Designing an antibody against zebrafish LYR motif-containing protein 9

The surface this antibody covers on LYR motif-containing protein 9, from Danio rerio, has two parts: a helical face bearing arginines, tyrosines, leucines and polar side chains, and an adjoining loop rich in acidic residues.

The target sequence is: MSPVAGAKFVRTPLQLYRYLLRCCRLLPSEAMQKHYQHAIRQSYNSHVDEDDPQRIQMIIQRAISDADWILNKYTKKK

The starting antibody Fv, with its heavy and light variable domains, is: VH: QVQLVQSGAEVKKPGASVKVSCKAFGYTFTSHRMHWVRQAPGQGLEWVGWISLNSGATNYAQKFQGRVTMTRDTSISTAYMELSRLRSDDTAVYYCARKDPSHTDRIIWGQGTMVTVSS VL: DIQMTQSPSSVSASVGDRVTIACRASESDDPPVNWYQQRPGKAPQLLIYAVDSLASGVPSRFSGSGSGTDFTLTINSLQPEDFATYYCQQILISPYTFGGGTKLEIK

The predicted pose of the binder on its target:
Amino acid sequence: MSPVAGAKFVRTPLQLYRYLLRCCRLLPSEAMQKHYQHAIRQSYNSHVDEDDPQRIQMIIQRAISDADWILNKYTKKK
Amino acid sequence: QVQLVQSGAEVKKPGASVKVSCKAFGYTFTSHRMHWVRQAPGQGLEWVGWISLNSGATNYAQKFQGRVTMTRDTSISTAYMELSRLRSDDTAVYYCARKDPSHTDRIIWGQGTMVTVSS
Amino acid sequence: DIQMTQSPSSVSASVGDRVTIACRASESDDPPVNWYQQRPGKAPQLLIYAVDSLASGVPSRFSGSGSGTDFTLTINSLQPEDFATYYCQQILISPYTFGGGTKLEIK
């Protein structure tokens, strides 16, 4: 289902950041990559100091789901 | 108003320890991490470590591992940084800093605490 | 540890000038970078977060950019109040290292 390998191993904000950047590089245009790179950086800034384990996991699951949706929308099945 | 107020200047001899306090006013103390940053006179900023205000978990720069201890007391909204076996090159201003819980585009800094280590 | 190499160490410029300060990460896969302004005798203040976003209350003459290992802070129309020292910081991997600083002196 996920177009980028390793989604199931994402458990920390750092791992999420690296995973999302890999997803971003698969987007079809430089403009789109820049747009989502900016969003990834903003999200990391918002959550880098988060310490609540439940909230961290909610953030990770939502971000992975959003990334999968975006990639499926803008890229062909791979 | 949201602010961090640090304890006063300290003068210490080599080999002693110092404990700097950082008291928070105006918001929930226990969310996010408190960072400690130091600056030797005429020098740049140096990251020391963080403490989770929620759990008490810590993360220290390797340079300070074994000499620094960070703690917090949630009942009085205060974080502490203790540095032991002081040397003259530990002379610096020590800052506490944290992200504003309501505005992640803001960082709140304490006013700084001068620690002077001299023989 | 990621080292942040900041250049120049000092710069002298006139009011109205454009100034660019650079920061290079020693090993990094695109770290998020913050920029701080520190006036003499004061705590640092956040200028730019997440590489290119202005912190609350920061004038639009400040901007940040970069990716990979190379990051810049630009001041587009230097004002007298911009006399300060500027620091970058990577916030990807502990220790969250700062650059060595750039002292901006106004002629």
């Amino acid at each position: 289902m996920s177009p980028v390998a390793g989604a199931k191993f994402v458990r920390t904000p750092l791992q999420l950041y690296r995973y999302l950047l890999r997803c971003c590089r698969l987007l079809p245009s430089e403009a789109m990559q820049k747009h989502y790179q900016h969003a990834i950086r903003q999200s990391y800034n918002s959550h880098v100091d988060e310490d609540d384990p439940q909230r961290i996991q909610m953030i990770i699951q939502r971000a992975i789901s959003d990334a999968d949706w975006i990639l499926n929308k803008y890229t062909k099945k791979k | 108003q949201v602010q961090l107020v640090q304890s006063g200047a300290e003068v210490k001899k080599p080999g002693a320890s110092v404990k700097v306090s950082c008291k928070a006013f105006g918001y929930t103390f226990t969310s996010h991490r408190m960072h400690w940053v130091r600056q030797a006179p005429g020098q740049g900023l140096e990251w020391v470590g963080w403490i989770s205000l929620n759990s008490g978990a810590t993360n220290y720069a390797q340079k300070f591992q074994g000499r620094v201890t960070m703690t917090r007391d949630t009942s009085i909204s205060t974080a502490y940084m203790e540095l032991s076996r002081l040397r003259s090159d530990d002379t610096a201003v020590y800052y506490c800093a944290r992200k504003d819980p309501s505005h992640t585009d803001r960082i709140i800094w304490g006013q700084g605490t001068m620690v002077t280590v001299s023989s | 540890d990621i080292q942040m190499t900041q250049s120049p160490s000092s710069v002298s410029a006139s009011v109205g000038d454009r100034v660019t300060i650079a920061c290079r990460a020693s090993e990094s896969d695109d770290p998020p970078v913050n920029w701080y302004q520190q006036r003499p005798g004061k705590a640092p203040q956040l200028l730019i977060y997440a590489v290119d976003s202005l912190a609350s209350g920061v004038p639009s003459r400040f901007s940040g950019s970069g990716s990979g290992t190379d990051f810049t802070l630009t001041i587009n129309s230097l004002q007298p109040e911009d006399f300060a020292t500027y620091y970058c910081q990577q916030i990807l991997i502990s220790p969250y290292t700062f650059g060595g600083g750039t002292k901006l002196e106004i002629k």

Residues are numbered sequentially along each chain, without an antibody numbering scheme. Every structure and binding outcome here is a computational estimate, and none has been measured. Each variant is compared with the working design, the best one found up to that point.

What happens when light Y49D, in the framework, is paired with light I91L, in CDR-L3? The pair is predicted to destabilize the complex greatly. Light Y49 rests against target N45, whereas the aspartate hydrogen-bonds to it. The leucine loses the backbone hydrogen bond that light I91 makes to target Y44, and heavy T104 loses its own to target N45. New contacts form nearby but apparently cannot compensate.

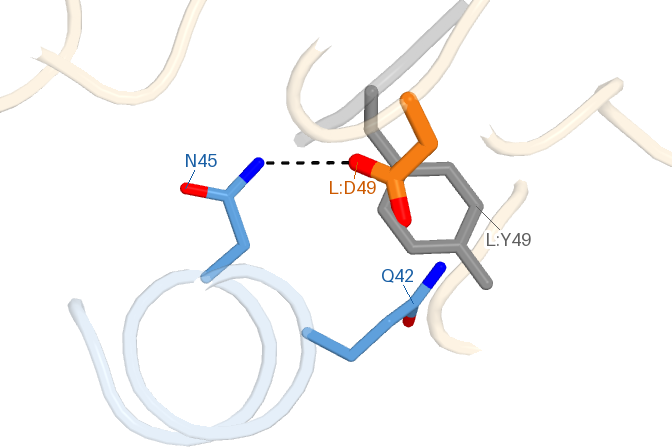
Light Y49D beside target Q42 and N45, with the old side chain gray, the new one orange and target residues blue. Throughout, dashed lines are the polar contacts of just the one model drawn; some don't hold up in repeat predictions, and the text doesn't count them.

How does the starting design respond to heavy R33Y and light S53Q? It is predicted to form a far less stable complex. Heavy R33, in CDR-H1, makes salt bridges to target D49 and D51, and tyrosine touches both without offering a positive charge. The glutamine in CDR-L2 keeps a hydrogen bond to target Q42 and adds one to H38, so lost charge pairing at the acidic loop is the likelier cause.

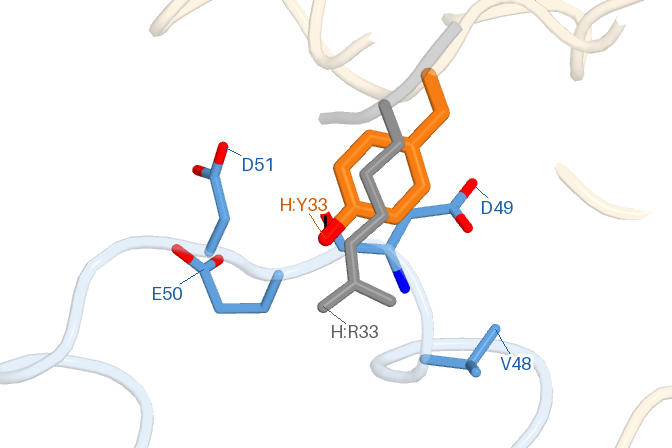
Heavy R33Y with target V48, D49, E50 and D51.

What about heavy T104N, in CDR-H3, with light I93E, in CDR-L3? These mutations are predicted to stabilize the complex slightly. Asparagine keeps the backbone hydrogen bond to target N45 and adds a hydrogen bond to S46, while glutamate lies against target L14 as isoleucine does. The added bond may help, though the two effects cannot be separated. Both mutations enter the working design.

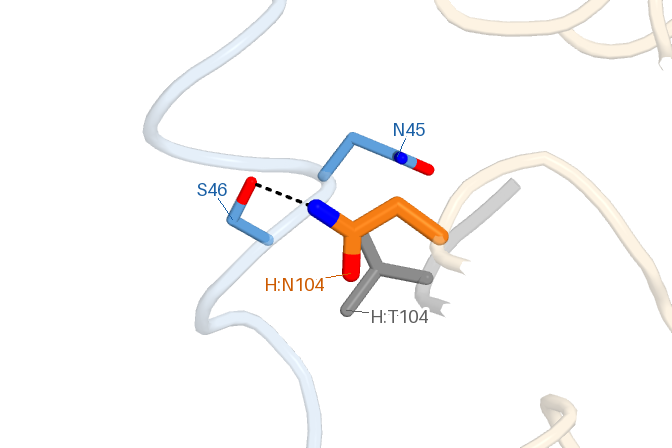
Heavy T104N next to target N45 and S46.

Suppose heavy N104T restores the threonine while light V51W enlarges a CDR-L2 side chain: what follows? The variant is predicted to destabilize the complex. The hydrogen bond to target S46 disappears. Tryptophan leans on target R41 as valine does, but light D30 loses its salt bridge to that arginine and its hydrogen bond to target Q37, perhaps because the large ring disturbs their arrangement.

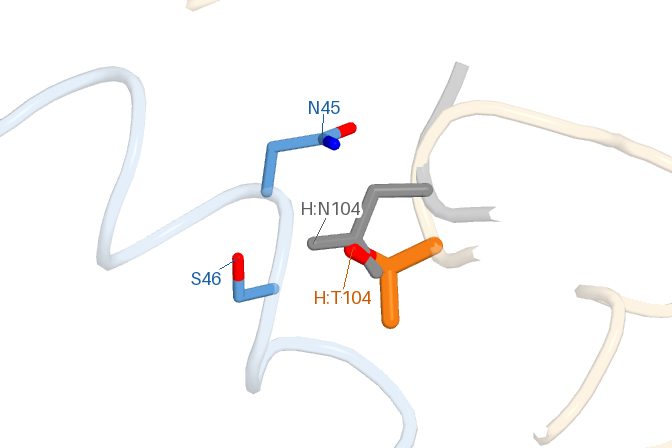
Heavy N104T next to target N45 and S46.

Where do heavy N104I and light I91R take us? They are predicted to leave stability about unchanged, so the working design stays. Isoleucine gives up the hydrogen bonds to target N45 and S46, and the arginine only grazes target Y44. Heavy K99 gains a salt bridge to target D49, which may offset the losses.

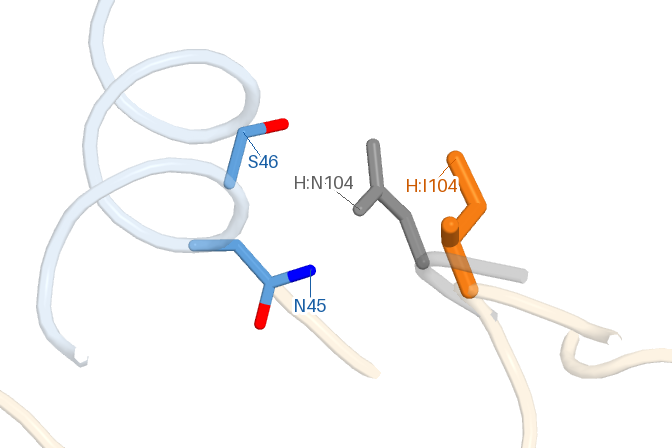
Heavy N104I with target N45 and S46.

What should we expect from light S28Y, in CDR-L1, and light L92I, in CDR-L3? The prediction is a slight destabilization. Tyrosine reaches target R18 with a hydrogen bond where serine has no lasting contact, and isoleucine preserves leucine's contacts with target L14, Y17 and Y44. Elsewhere, light D52 loses its hydrogen bond to target H38 and heavy N104 its packing against target S46. These mixed changes do not clearly explain the small decline.

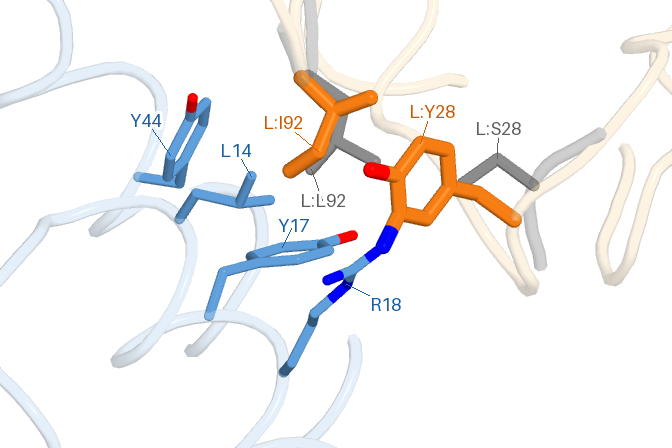
Light L92I and light S28Y among target L14, Y17, R18 and Y44.

How do light A50R and light E93M fare? They are predicted to destabilize the complex severely. Light A50, in CDR-L2, sits against target R41, while its replacement lies along target Q42 and N45, plausibly displaced by its size and like charge. Heavy K99 and heavy N104 lose hydrogen bonds to that same N45. Methionine, meanwhile, only brushes target L14 and R18.

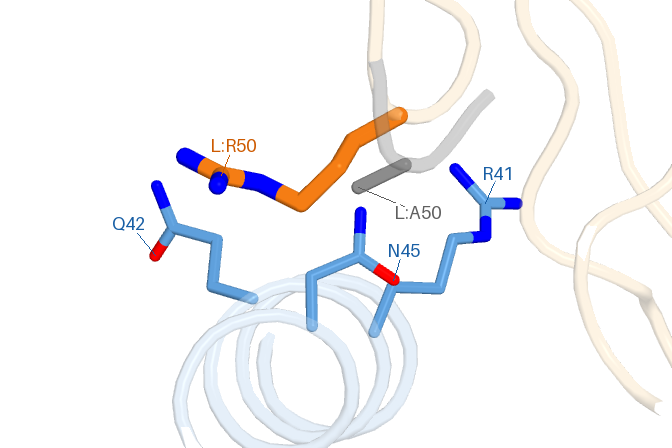
Light A50R near target R41, Q42 and N45.

Does anything change with heavy S52N, in CDR-H2, and heavy K99R, in CDR-H3? Predicted stability stays about level, and neither is adopted. Asparagine hydrogen-bonds to target D51 just as serine does. Arginine keeps lysine's bond to the backbone of target N45 and adds contacts with N45 and V48, but heavy N104 loses its hydrogen bonds and heavy R33 its salt bridge to target D49. Gains and losses seem to cancel.

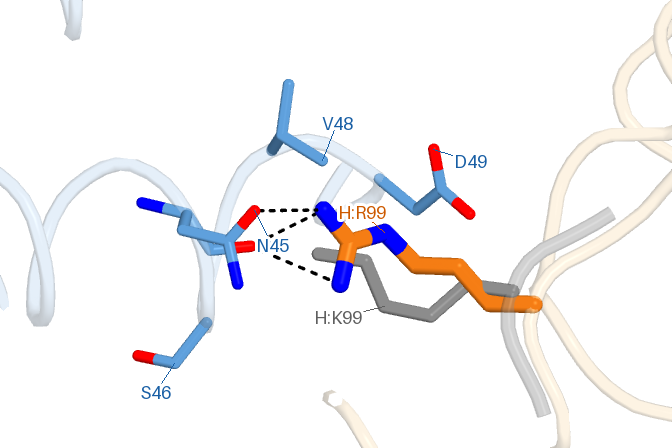
Heavy K99R with target N45, S46, V48 and D49.

What comes of light D30M, in CDR-L1, together with light E93W? A large destabilization is predicted. Methionine retains the backbone hydrogen bond to target Y17, but replaces aspartate's hydrogen bond to Q37 and salt bridge to R41 with simple packing. Tryptophan lies against target L14 and R18, and heavy N104 loses its hydrogen bonds. Removing acidic side chains from beside this basic face is probably costly.

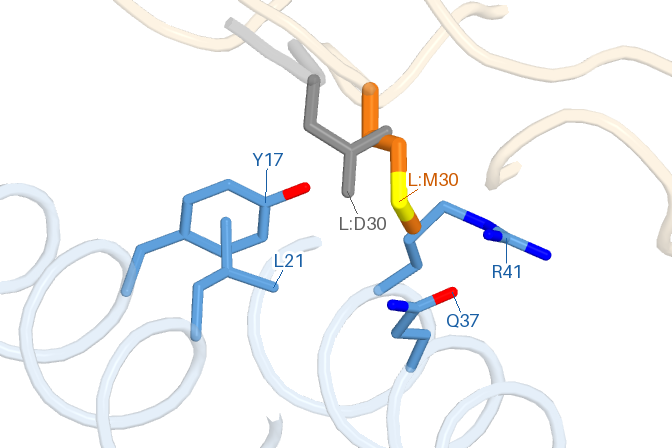
Light D30M among target Y17, L21, Q37 and R41.

And if light D30W comes with light Y49T? This variant is also predicted to destabilize the complex greatly. Tryptophan keeps the backbone bond to target Y17 and touches Q37, but the salt bridge to R41 is gone. Threonine exchanges packing against target N45 for a hydrogen bond, and heavy R33 loses its salt bridges to the acidic loop. Each position has appeared in another unfavorable pair, so either mutation could be responsible.

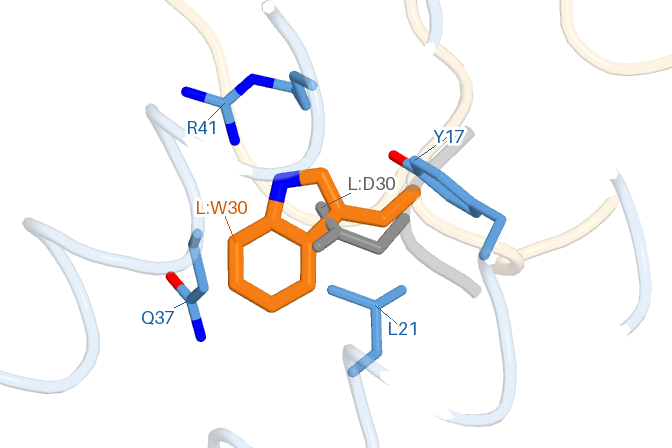
Light D30W among target Y17, L21, Q37 and R41.

What do the tyrosines of light V51Y and light I91Y bring? They are predicted to destabilize the complex. Light Y51 adds a hydrogen bond to target R41, and light Y91 engages target Y44, N45 and V48, which the working design's isoleucine hardly reaches. Yet light D52 loses its links to target H38 and R41, and light D30 its bond to target Q37. The rings may cost their neighbors more than they contribute.

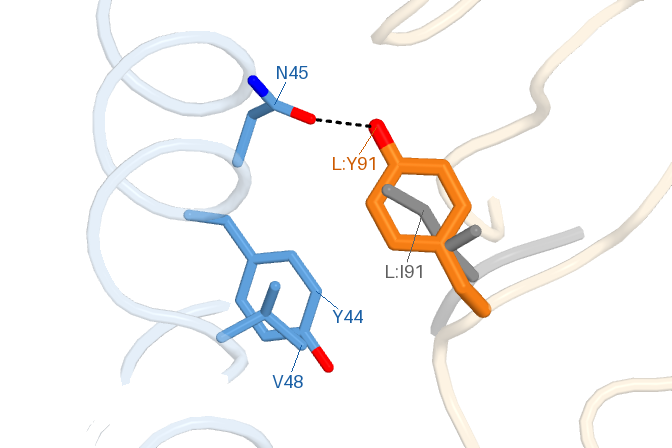
Light I91Y beside target Y44, N45 and V48.

How does the working design take heavy R33K and heavy N104H? The complex is predicted to become less stable. Lysine keeps the positive charge but merely rests against target D49, without the salt bridges or the hydrogen bond to the backbone of V48. Arginine's broad, branched tip seems better suited to this loop. Histidine also drops the hydrogen bond to target S46, so the cost may be shared.

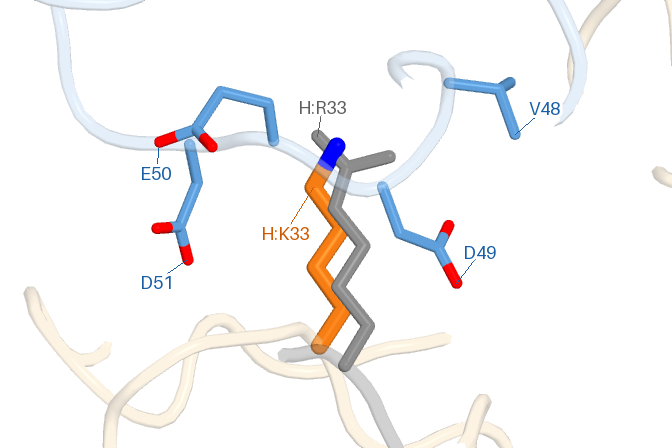
Heavy R33K with target V48, D49, E50 and D51.

What is the effect of trimming side chains with heavy H32G, in CDR-H1, and light S94A, in CDR-L3? The pair is predicted to stabilize the complex, and both join the working design. Histidine and glycine alike only skim target D49 and D51, and light position 94 has no lasting target contact either way. Heavy H35 gains packing against target D49, and light I91 against target V48. The loops may settle differently, but direct contacts do not explain the gain.

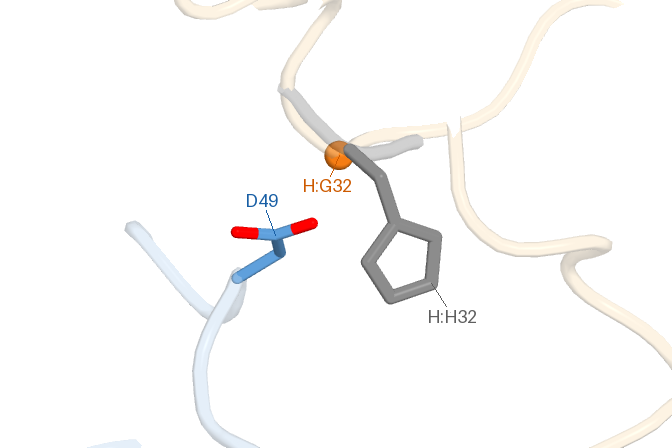
Heavy H32G near target D49.

Which way do heavy N54L, in CDR-H2, and light P32V, in CDR-L1, move things? They are predicted to stabilize the complex, and both are carried forward. Leucine reaches target D52, where asparagine has no steady contact, and valine preserves proline's packing against target Y17 and Y44. The benefit could come from wider coverage of the target loop, from releasing proline's backbone constraint, or from both.

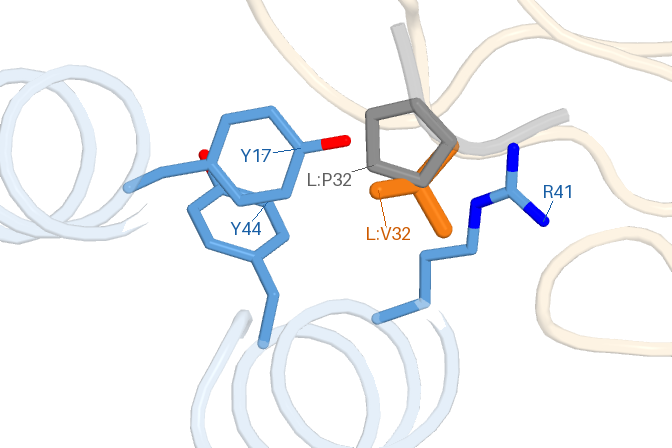
Light P32V with target Y17, R41 and Y44.

What happens with heavy S31T, in CDR-H1, and heavy H103R, in CDR-H3? Stability is predicted to remain much the same, so the working design stands. Neither position holds a steady target contact before or after. Heavy K99 and heavy N104 trade some contacts for others around target Q42, N45 and S46, with no evident net effect.

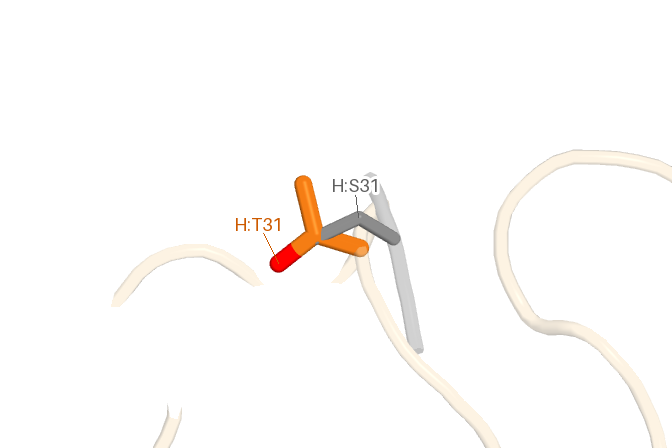
Heavy S31T, with no target residue close enough to be drawn.

The best design overall carries heavy H32G, N54L and T104N with light P32V, I93E and S94A. It is predicted to form a far more stable complex than the starting antibody, and its interface is modelled with confidence.

Its sequence is: VH: QVQLVQSGAEVKKPGASVKVSCKAFGYTFTSGRMHWVRQAPGQGLEWVGWISLLSGATNYAQKFQGRVTMTRDTSISTAYMELSRLRSDDTAVYYCARKDPSHNDRIIWGQGTMVTVSS VL: DIQMTQSPSSVSASVGDRVTIACRASESDDPVVNWYQQRPGKAPQLLIYAVDSLASGVPSRFSGSGSGTDFTLTINSLQPEDFATYYCQQILEAPYTFGGGTKLEIK

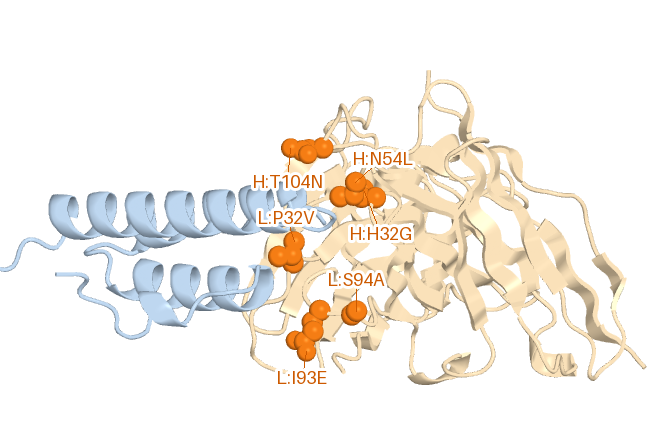
The whole final complex, with the target pale blue, the binder pale orange and side chains that differ from the start as orange spheres.

What, then, does this target want from a binder? Because mutations come in pairs, lessons about single positions are inferences, but the predictions favor matching charge to each part of the surface. At the acidic loop they favor arginine at heavy 33, supported by hydrogen-bonding side chains at heavy 35 and 52. On the helical face they favor aspartate at light 30, facing target R41, and in the final model light D29 and light E93 pair with target R18.

Around these charges, the predictions favor aliphatic side chains at light 32 and 92 against target Y17 and Y44, leucine at heavy 54, and small residues at heavy 32 and light 94. Heavy K99 and heavy N104 supply hydrogen bonds around target N45 and S46, although the asparagine appears replaceable. The predictions argue against bulky residues at light 50 and 51, hydrophobic replacements at light 30, small polar replacements for light Y49, and even lysine at heavy 33. They favor judging any new contact together with what it displaces.